# Designing a minibinder against a YtoQ family protein

The target is a YtoQ family protein from Bacillaceae.

Target sequence: MELTVYLAGQIHDDWRNDVKAQAKEKKLPLQFVGPQENHERSDNIGESIMGEQPDNLYRDDAASSINNFRTQVLLHKSDAVIALFGESYKQWNTAMDASAAIQLRKPLILIRPKSLIHPLKELSNQADVTVETIDQALAVLSYIYE

Starting binder sequence: GLSPEGREERLEELYEQLSDAQEDAFNAAKAIRKLRREGLEENRPQIPVLEDFFKWVLDMIIEVKRQIREVSGDDDDDLDDVFELIALMES

Structure prediction before any mutation:
Amino acid sequence: MELTVYLAGQIHDDWRNDVKAQAKEKKLPLQFVGPQENHERSDNIGESIMGEQPDNLYRDDAASSINNFRTQVLLHKSDAVIALFGESYKQWNTAMDASAAIQLRKPLILIRPKSLIHPLKELSNQADVTVETIDQALAVLSYIYE
Amino acid sequence: GLSPEGREERLEELYEQLSDAQEDAFNAAKAIRKLRREGLEENRPQIPVLEDFFKWVLDMIIEVKRQIREVSGDDDDDLDDVFELIALMES
């Protein structure tokens, strides 16, 4: 049984490659999806598809609409969501993806350090499982196959 | 002690962190305001999640400003942006 897992989190390092490598090592039949990791492609997608926009507000709106459409499709297609929080980089998109997963009733694993227990208390209360490491998140998924 | 180059590099990092936190807080404030104004039952679980996030990011703004003052030696304790963000959320 192959499961599709949406990986929500910042895109400024290679943590998704770590997830994929660990899943492969454990021989888990998981397929991963996530946000567009190419910033330039994400920012320019509105003009790329719809042509030149009248101004910056229309450009931002077009790109945002297309990226939100993509996220909706991928979240709806996913069997589970992993949302990784840290203290570096912007966290807004991660918070929105985790909130959307809760609204869609997708099984949600929250990865967050102990330092974020208080600021993420409500999210943790609504998530299905809260863990502190990628290894722990994959152990939760591995348990599905036992 | 930091060298002049080390101090400048640290300040660049802190100002980048401040900018990121201000953007996160701005987006959270707008989202909370929008969800509150819509009043849809399906959105109710999201509001407390975003409120917790907003509070955390405001605390981060305040802390990063403290570190900037410590490294730069500047006494300026300007929190106008924090008050404006709260006003935005509540409007």
């Amino acid at each position: 049984m192959e499961l599709t897992v949406y990986l929500a989190g910042q895109i400024h390092d290679d943590w998704r490659n770590d997830v994929k490598a660990q899943a492969k090592e454990k021989k888990l039949p998981l397929q991963f999806v996530g946000p567009q990791e190419n910033h330039e492609r994400s920012d320019n997608i509105g003009e790329s598809i719809m042509g030149e926009q009248p101004d910056n507000l229309y450009r931002d709106d077009a790109a945002s609409s297309i990226n939100n459409f993509r996220t909706q499709v991928l979240l709806h297609k996913s069997d589970a969501v992993i949302a990784l929080f840290g203290e570096s980089y912007k966290q807004w998109n991660t918070a929105m993806d985790a909130s959307a997963a809760i609204q869609l009733r997708k099984p949600l694993i929250l990865i967050r350090p102990k330092s974020l227990i208080h600021p993420l208390k409500e999210l943790s209360n609504q998530a299905d499982v809260t863990v502190e490491t990628i290894d722990q998140a994959l152990a939760v998924l591995s348990y599905i196959y036992e | 002690g930091l060298s002049p180059e080390g101090r400048e590099e640290r300040l660049e990092e802190l100002y980048e962190q401040l900018s990121d936190a201000q953007e996160d807080a701005f987006n959270a404030a707008k989202a909370i305001r929008k969800l509150r104004r819509e009043g849809l039952e399906e959105n109710r679980p999201q509001i407390p999640v975003l409120e917790d996030f907003f509070k955390w990011v405001l605390d981060m703004i305040i802390e990063v400003k403290r570190q900037i003052r410590e490294v730069s030696g500047d006494d300026d304790d300007d929190l106008d942006d924090v008050f404006e963000l709260i006003a935005l959320m509540e409007s």

All structures and outcomes here come from a structure prediction model rather than from measurement, and real binding may differ.

## A28I and A31W

What happens when two alanines in the binder's first helix, Ala28 and Ala31, become isoleucine and tryptophan? Neither has contacts to report, since the starting design cannot be placed reliably on the target.

The mutant comes out behind in the prediction, and the starting design remains the parent sequence. There is still no dependable placement, so this added hydrophobic bulk seems insufficient to create an interface.

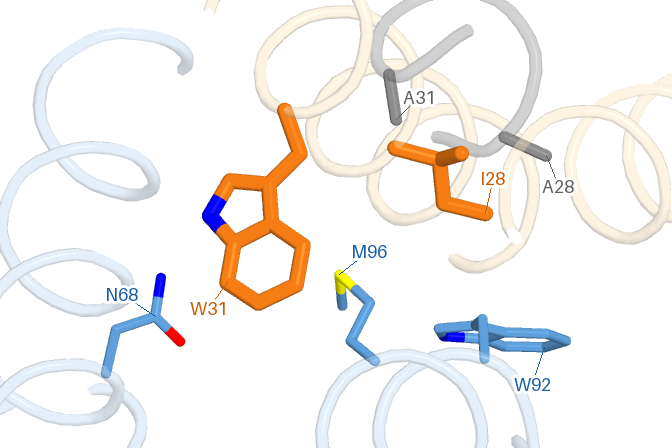
A28I and A31W with target Asn68, Trp92 and Met96; old side chains are gray, new ones orange and target residues blue. The close-ups each come from a single predicted structure, whose polar contacts are dashed; a bond that most other predictions lack is treated as absent in the text.

## D24N and P45A

Does it help to turn binder Asp24, in the first helix, into asparagine and Pro45, in the second, into alanine? Neither has a defined partner yet.

This mutant comes out ahead in the prediction and becomes the parent sequence. The binder now settles onto the target. Its Asn24 hydrogen-bonds to the backbone of target Tyr89 and rests against Trp92, while the backbone of its Ala45 hydrogen-bonds to target Gln126. Asparagine can donate a hydrogen bond where aspartate cannot, and alanine generally suits a helix better than proline. Either change, or both, could be responsible.

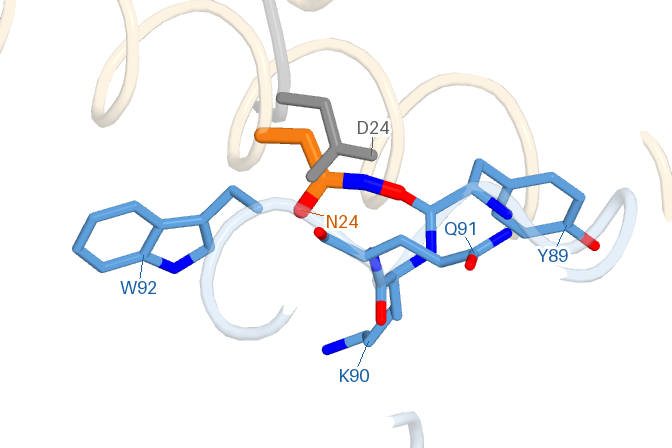
D24N with target Tyr89, Lys90, Gln91 and Trp92.

## A45P and D52S

What if proline returns to binder position 45 while Asp52, further along the second helix, becomes serine? Ala45 has its backbone bond to target Gln126. Asp52 hydrogen-bonds to the backbone of target Glu122 and lies against that residue, close to its like charge.

The prediction puts the mutant behind, and both mutations are dropped. The binder loses its reliable placement. Proline may disturb the helix near its start, although the serine could also contribute.

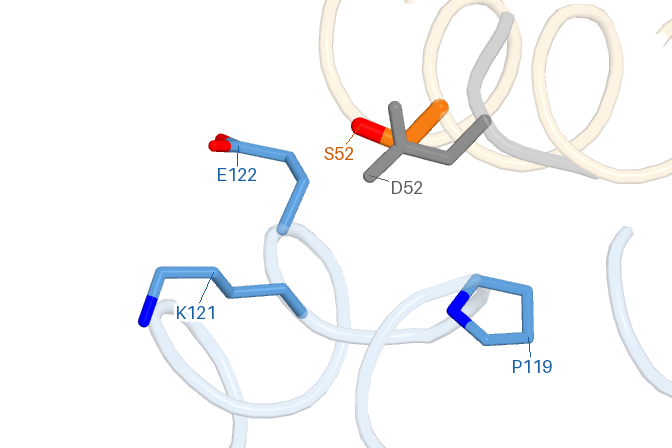
D52S with target Pro119, Lys121 and Glu122.

## P48R

How does arginine fare in place of binder Pro48, which sits in the second helix against target Glu122?

It comes out ahead in the prediction and joins the parent sequence. Arg48 keeps the contact and adds a salt bridge to target Glu122. As the only mutation, it earns the credit, probably by pairing opposite charges and perhaps also by relieving the helix of a proline.

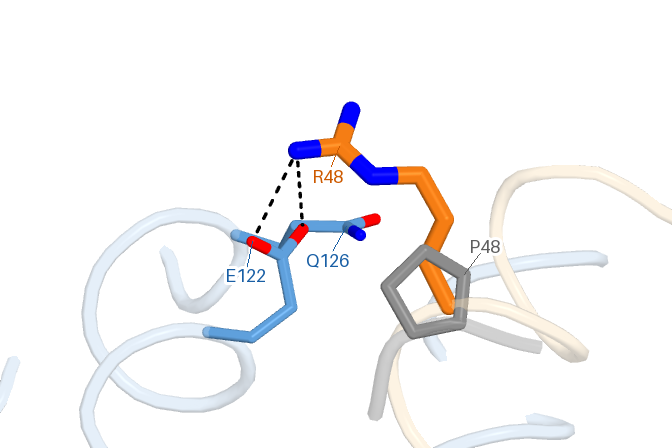
P48R with target Glu122 and Gln126.

## N24L and F53I

What follows when binder Asn24 becomes leucine and Phe53 becomes isoleucine? Asn24 bonds to the backbone of target Tyr89 and touches Trp92. Phe53, in the second helix, nestles against target Gln91, Trp92 and Ala95.

The mutant falls far behind in the prediction and is set aside, with no trustworthy position on the target. Leucine's side chain cannot form a hydrogen bond, and isoleucine lacks the broad face of an aromatic ring. Either loss might undo the interface.

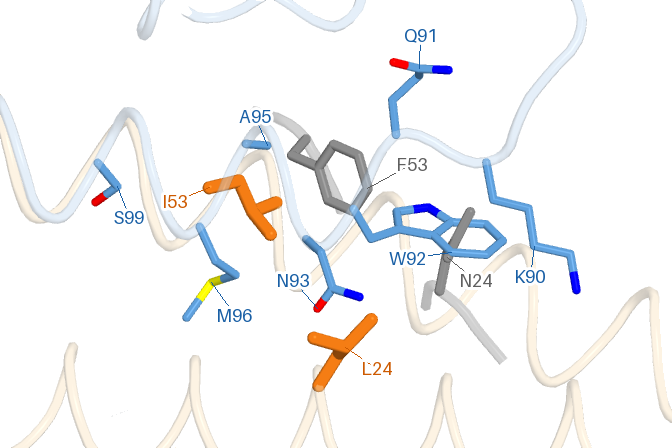
N24L and F53I with target Lys90, Gln91, Trp92 and Ala95.

## R48I and L50V

How does the binder's second helix take isoleucine for Arg48 and valine for Leu50? Arg48 pairs with target Glu122, and Leu50 lies against target Trp92, Met96 and Ser99.

The prediction leaves this mutant far behind, so the parent sequence stands. Its placement becomes uncertain. Isoleucine cannot make the salt bridge, and valine has less reach toward the hydrophobic patch. Both also branch close to the backbone, which may weaken the helix.

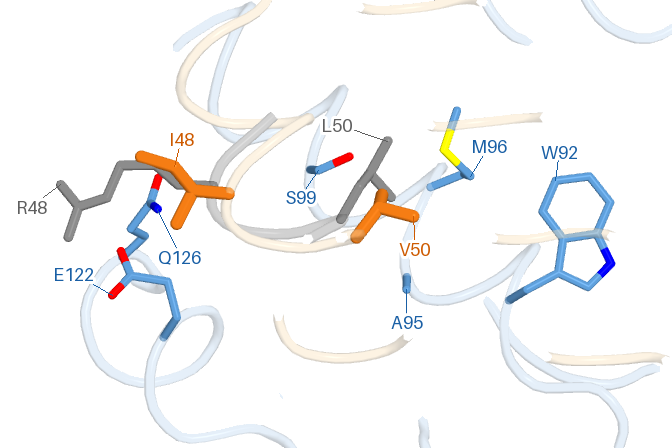
R48I and L50V with target Trp92, Met96, Ser99 and Glu122.

## V49T and F53L

What do threonine for binder Val49 and leucine for Phe53 do? Val49 touches target Ser99 and Leu123, while Phe53 meets target Gln91, Trp92 and Ala95.

Together they come out far behind in the prediction, and neither is kept. Again the model finds no convincing arrangement. Leucine may fill the ring's space poorly, and threonine would bring a polar hydroxyl near target Leu123, but the two effects cannot be separated.

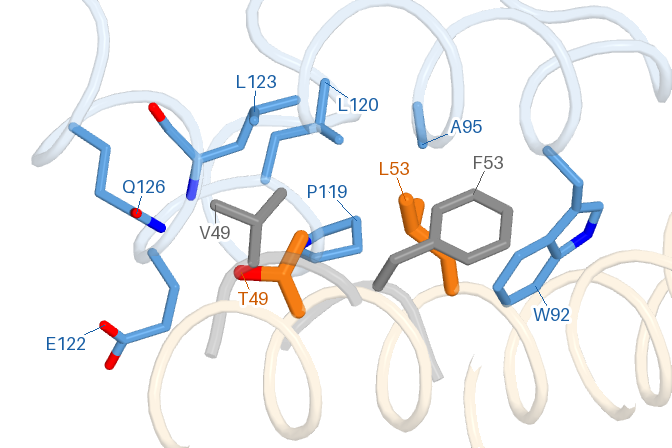
V49T and F53L with target Trp92, Ala95, Leu120 and Leu123.

## Q17N and W56G

What is the effect of shortening binder Gln17 to asparagine and reducing Trp56 to glycine? Gln17, in the first helix, touches target Tyr89. Trp56, in the second, rests on target Leu116 and Pro119.

The mutant comes out behind in the prediction and is not carried forward. Asn17 still meets target Tyr89, whereas Gly56 only grazes Pro119. Binder Ala21, Val49 and Met60 gain contacts with target Tyr89, Gln126 and Pro119, respectively, but binder Ala45 loses its bond to Gln126 and Leu50 leaves Trp92. These mixed shifts do not show which mutation causes the setback.

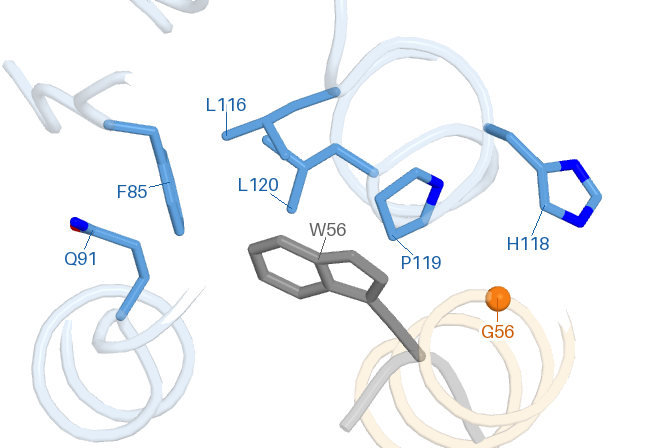
W56G with target Leu116, His118, Pro119 and Leu120.

## N27V and R48N

Does the binder benefit from valine at Asn27 and asparagine at Arg48? Asn27 leans on target Trp92 from the first helix, and Arg48 forms the salt bridge with target Glu122.

In the prediction this pair lands behind the parent sequence, which stays. Each new residue touches the same partner as before, but neutral Asn48 makes no salt bridge. That loss is a likely cause, though valine may share the blame.

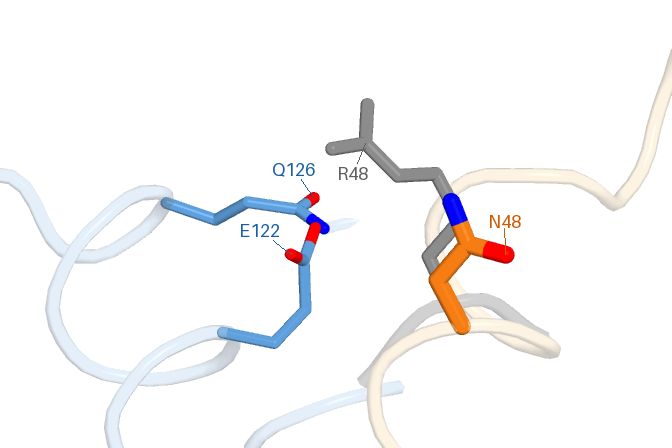
R48N with target Glu122 and Gln126.

## R48K and W56Y

What about two conservative mutations, lysine for binder Arg48 and tyrosine for Trp56? The arginine pairs with target Glu122, and the tryptophan lies on target Leu116 and Pro119.

The mutant comes out behind in the prediction and is discarded. Tyr56 keeps the same partners, and Lys48 touches target Glu122 without forming a salt bridge. Binder Ala28 and Leu50 lose touch with target Trp92, and Leu50 also leaves Ser99. Positive charge alone may not be enough at position 48, where arginine's longer, forked side chain could offer better geometry.

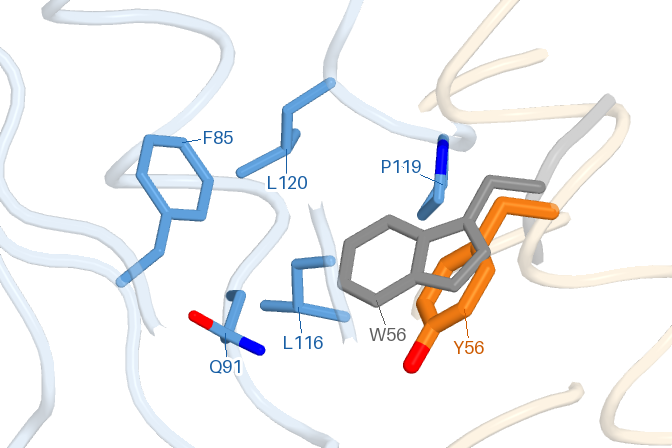
W56Y with target Gln91, Leu116, Pro119 and Leu120.

## D52G and M60Q

What happens when binder Asp52 becomes glycine and Met60, in the same helix, becomes glutamine? Asp52 bonds to the backbone of target Glu122 despite their like charges, and Met60 touches target Tyr89.

The prediction places this mutant ahead, making it the new parent sequence. Gly52 merely brushes target Pro119, and Gln60 has no consistent partner. Removing the repulsion from target Glu122 plausibly outweighs the lost hydrogen bond, although a contribution from M60Q cannot be excluded.

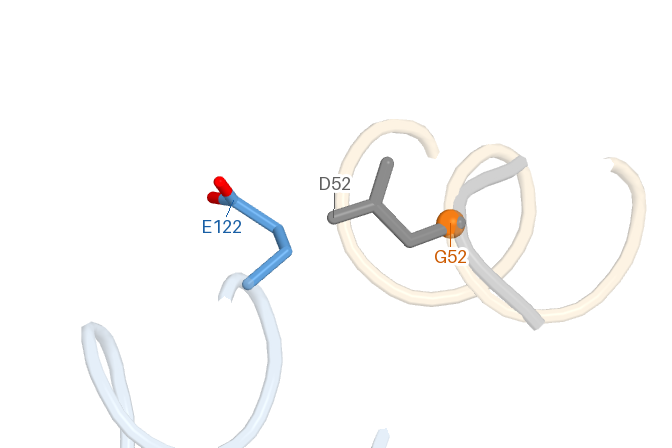
D52G with target Glu122.

## F26Y and W56G

How does glycine at binder position 56 fare alongside tyrosine for Phe26? Phe26, in the first helix, makes no lasting target contact, while Trp56 now touches target Gln91, Leu116, Pro119 and Leu120.

The mutant comes out about level in the prediction, and the parent sequence is retained. Tyr26 finds no regular partner, and Gly56 hardly reaches target Pro119. Binder Ala45 moves its backbone bond from target Gln126 to Gln103, and binder Gln46 gains Ala100, while binder Leu50 and Phe53 lose Met96 and Gln91, respectively. Despite its broad contact, the tryptophan appears dispensable here.

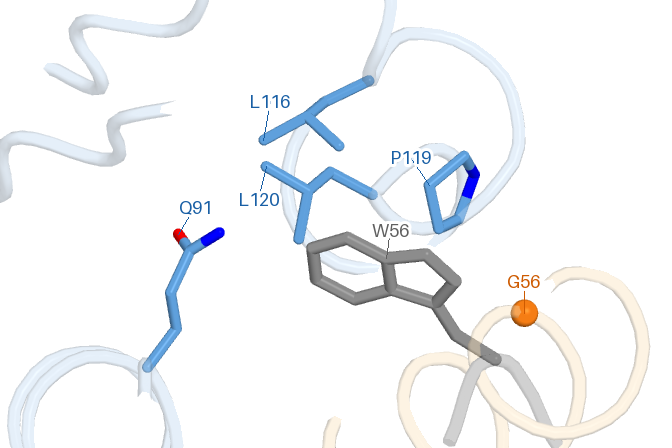
W56G with target Gln91, Leu116, Pro119 and Leu120.

## A28I and F53V

What if binder Ala28 grows to isoleucine while Phe53 shrinks to valine? Both touch target Trp92, and Phe53 also meets Gln91 and Ala95.

This combination ends up far behind in the prediction and is dropped. Ile28 now touches target Met96, and Val53 retains only Ala95. Binder Ala31 and Leu50 also lose target Trp92, and binder Arg48 no longer rests against Glu122. The packing around the target's tryptophan seems to unravel, whether from the missing ring, the added bulk or both.

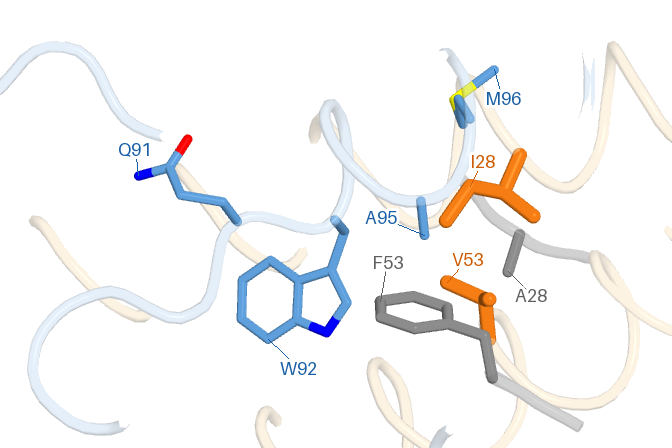
A28I and F53V with target Gln91, Trp92, Ala95 and Met96.

## N27F and Q46H

How do two rings fit, phenylalanine for binder Asn27 and histidine for Gln46? Asn27 touches target Trp92. Gln46, early in the second helix, lies against target Ser99 and Gln103, hydrogen-bonding to the first and making a backbone hydrogen bond to the second.

The mutant comes out far behind in the prediction, leaving the parent sequence unchanged. Phe27 still touches target Trp92, and His46 bonds to Ser99 while contacting Met96, Ala100 and Gln103. The backbone bond to Gln103 is gone, and binder Trp56 loses target Gln91 and Leu120. The rings may shift the binder, but the contacts do not fully explain so large a drop.

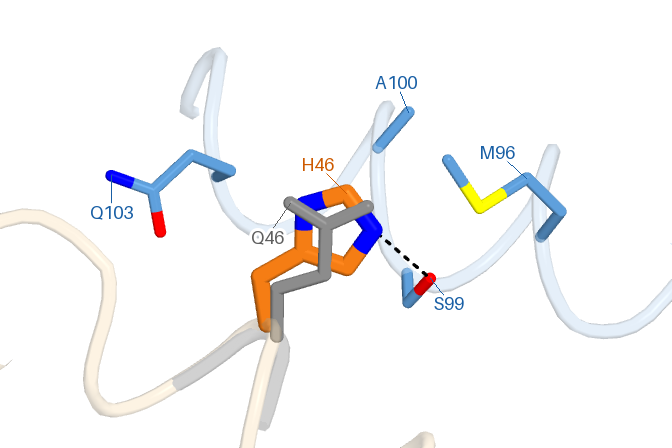
Q46H with target Met96, Ser99, Ala100 and Gln103.

## V49A and W56G

What comes of trimming binder Val49 to alanine and Trp56 to glycine? Val49 touches target Ser99, Leu123 and Gln126, and Trp56 covers target Gln91, Leu116, Pro119 and Leu120.

The mutant comes out ahead in the prediction, and both mutations enter the parent sequence. Ala49 keeps only target Ser99, and Gly56 skims Pro119. Binder Ala45 loses its bond to target Gln126, and Phe53 leaves Gln91. However, binder Asn24 gains hydrogen bonds to the backbone of target Gln91 and Trp92, plus contact with Lys90. The smaller side chains may together let the first helix seat more closely against that loop.

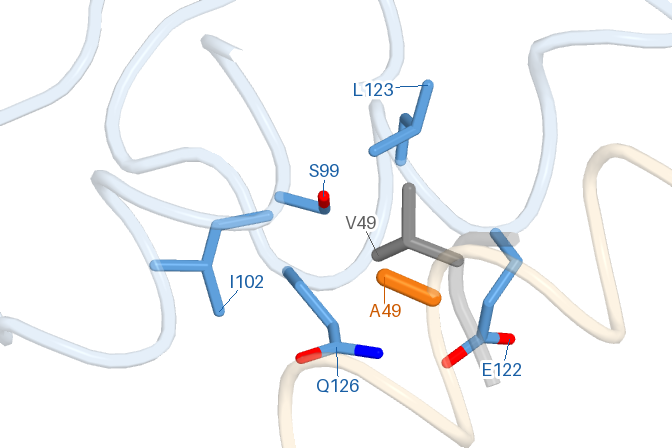
V49A with target Ser99, Ile102, Leu123 and Gln126.

## A49S and F53N

What do polar replacements do, serine for binder Ala49 and asparagine for Phe53? Ala49 touches target Ser99, and Phe53 now sits among target Trp92, Ala95, Leu120 and Leu123.

The prediction puts the mutant far behind, and it is not kept. No reliable placement remains. A small amide is probably a poor match for that hydrophobic cluster, though serine may add to the damage.

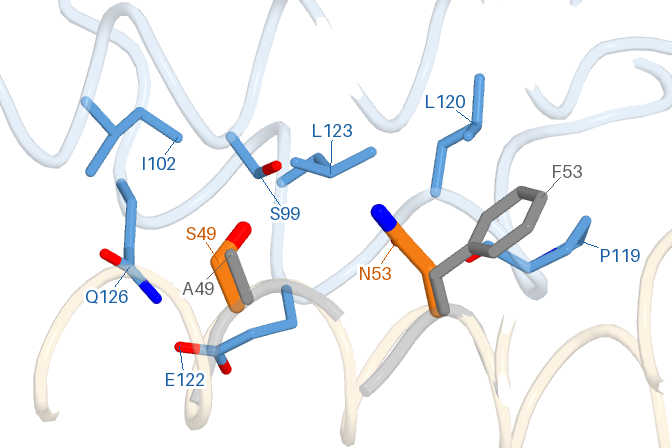
A49S and F53N, overlaid on the parent sequence's pose, with target Ser99, Pro119, Leu120 and Leu123.

## R48P and Q60M

What if binder positions 48 and 60 revert to proline and methionine? Arg48 holds its salt bridge to target Glu122, and Gln60 by now touches target Tyr89.

The mutant comes out far behind in the prediction, so the parent sequence stays. Pro48 scarcely reaches target Glu122 and Gln126, Met60 contacts target Tyr89 and Pro119, and binder Gln46 loses Ala100. Given the result for P48R alone, the lost salt bridge and the proline within the helix are the likeliest causes.

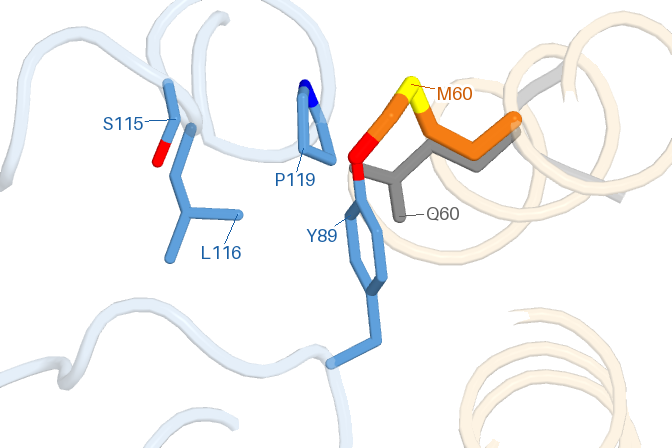
Q60M with target Tyr89, Ser115, Leu116 and Pro119.

## D24N, P45A, P48R, V49A, D52G, W56G and M60Q together

The best design carries these mutations and comes out far ahead of the start in the prediction, with a confidently modelled interface.

Final binder sequence: GLSPEGREERLEELYEQLSDAQENAFNAAKAIRKLRREGLEENRAQIRALEGFFKGVLDQIIEVKRQIREVSGDDDDDLDDVFELIALMES

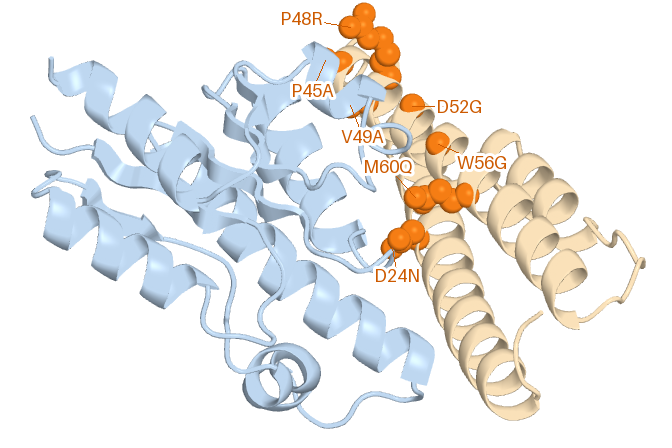
The whole final complex, with the target pale blue, the binder pale orange and side chains that differ from the start as orange spheres.

The predictions favor a hydrophobic center, with the binder's aromatic Phe53 among target Trp92, Ala95, Leu120 and Leu123, and its Leu50 against Met96 and Ser99. Every mutant replacing either falls far behind, though always with a second mutation present.

Around that center they favor specific polar partners: asparagine at binder position 24 for the backbone of target Tyr89, Gln91 and Trp92, glutamine at 46 for Ser99 and Gln103, and arginine at 48 for Glu122. Only the arginine's benefit is shown in isolation. Binder Glu23 also forms a salt bridge with target Lys90, and binder Asp59 hydrogen-bonds to His118, but neither is tested.

Small residues suit binder positions 49, 52 and 56 in combination, although glycine at 56 gives different results in different mutants. The predictions suggest avoiding proline at 45 or 48, a negative charge beside target Glu122, rings at 27 and 46 together, and smaller or polar substitutes for Phe53.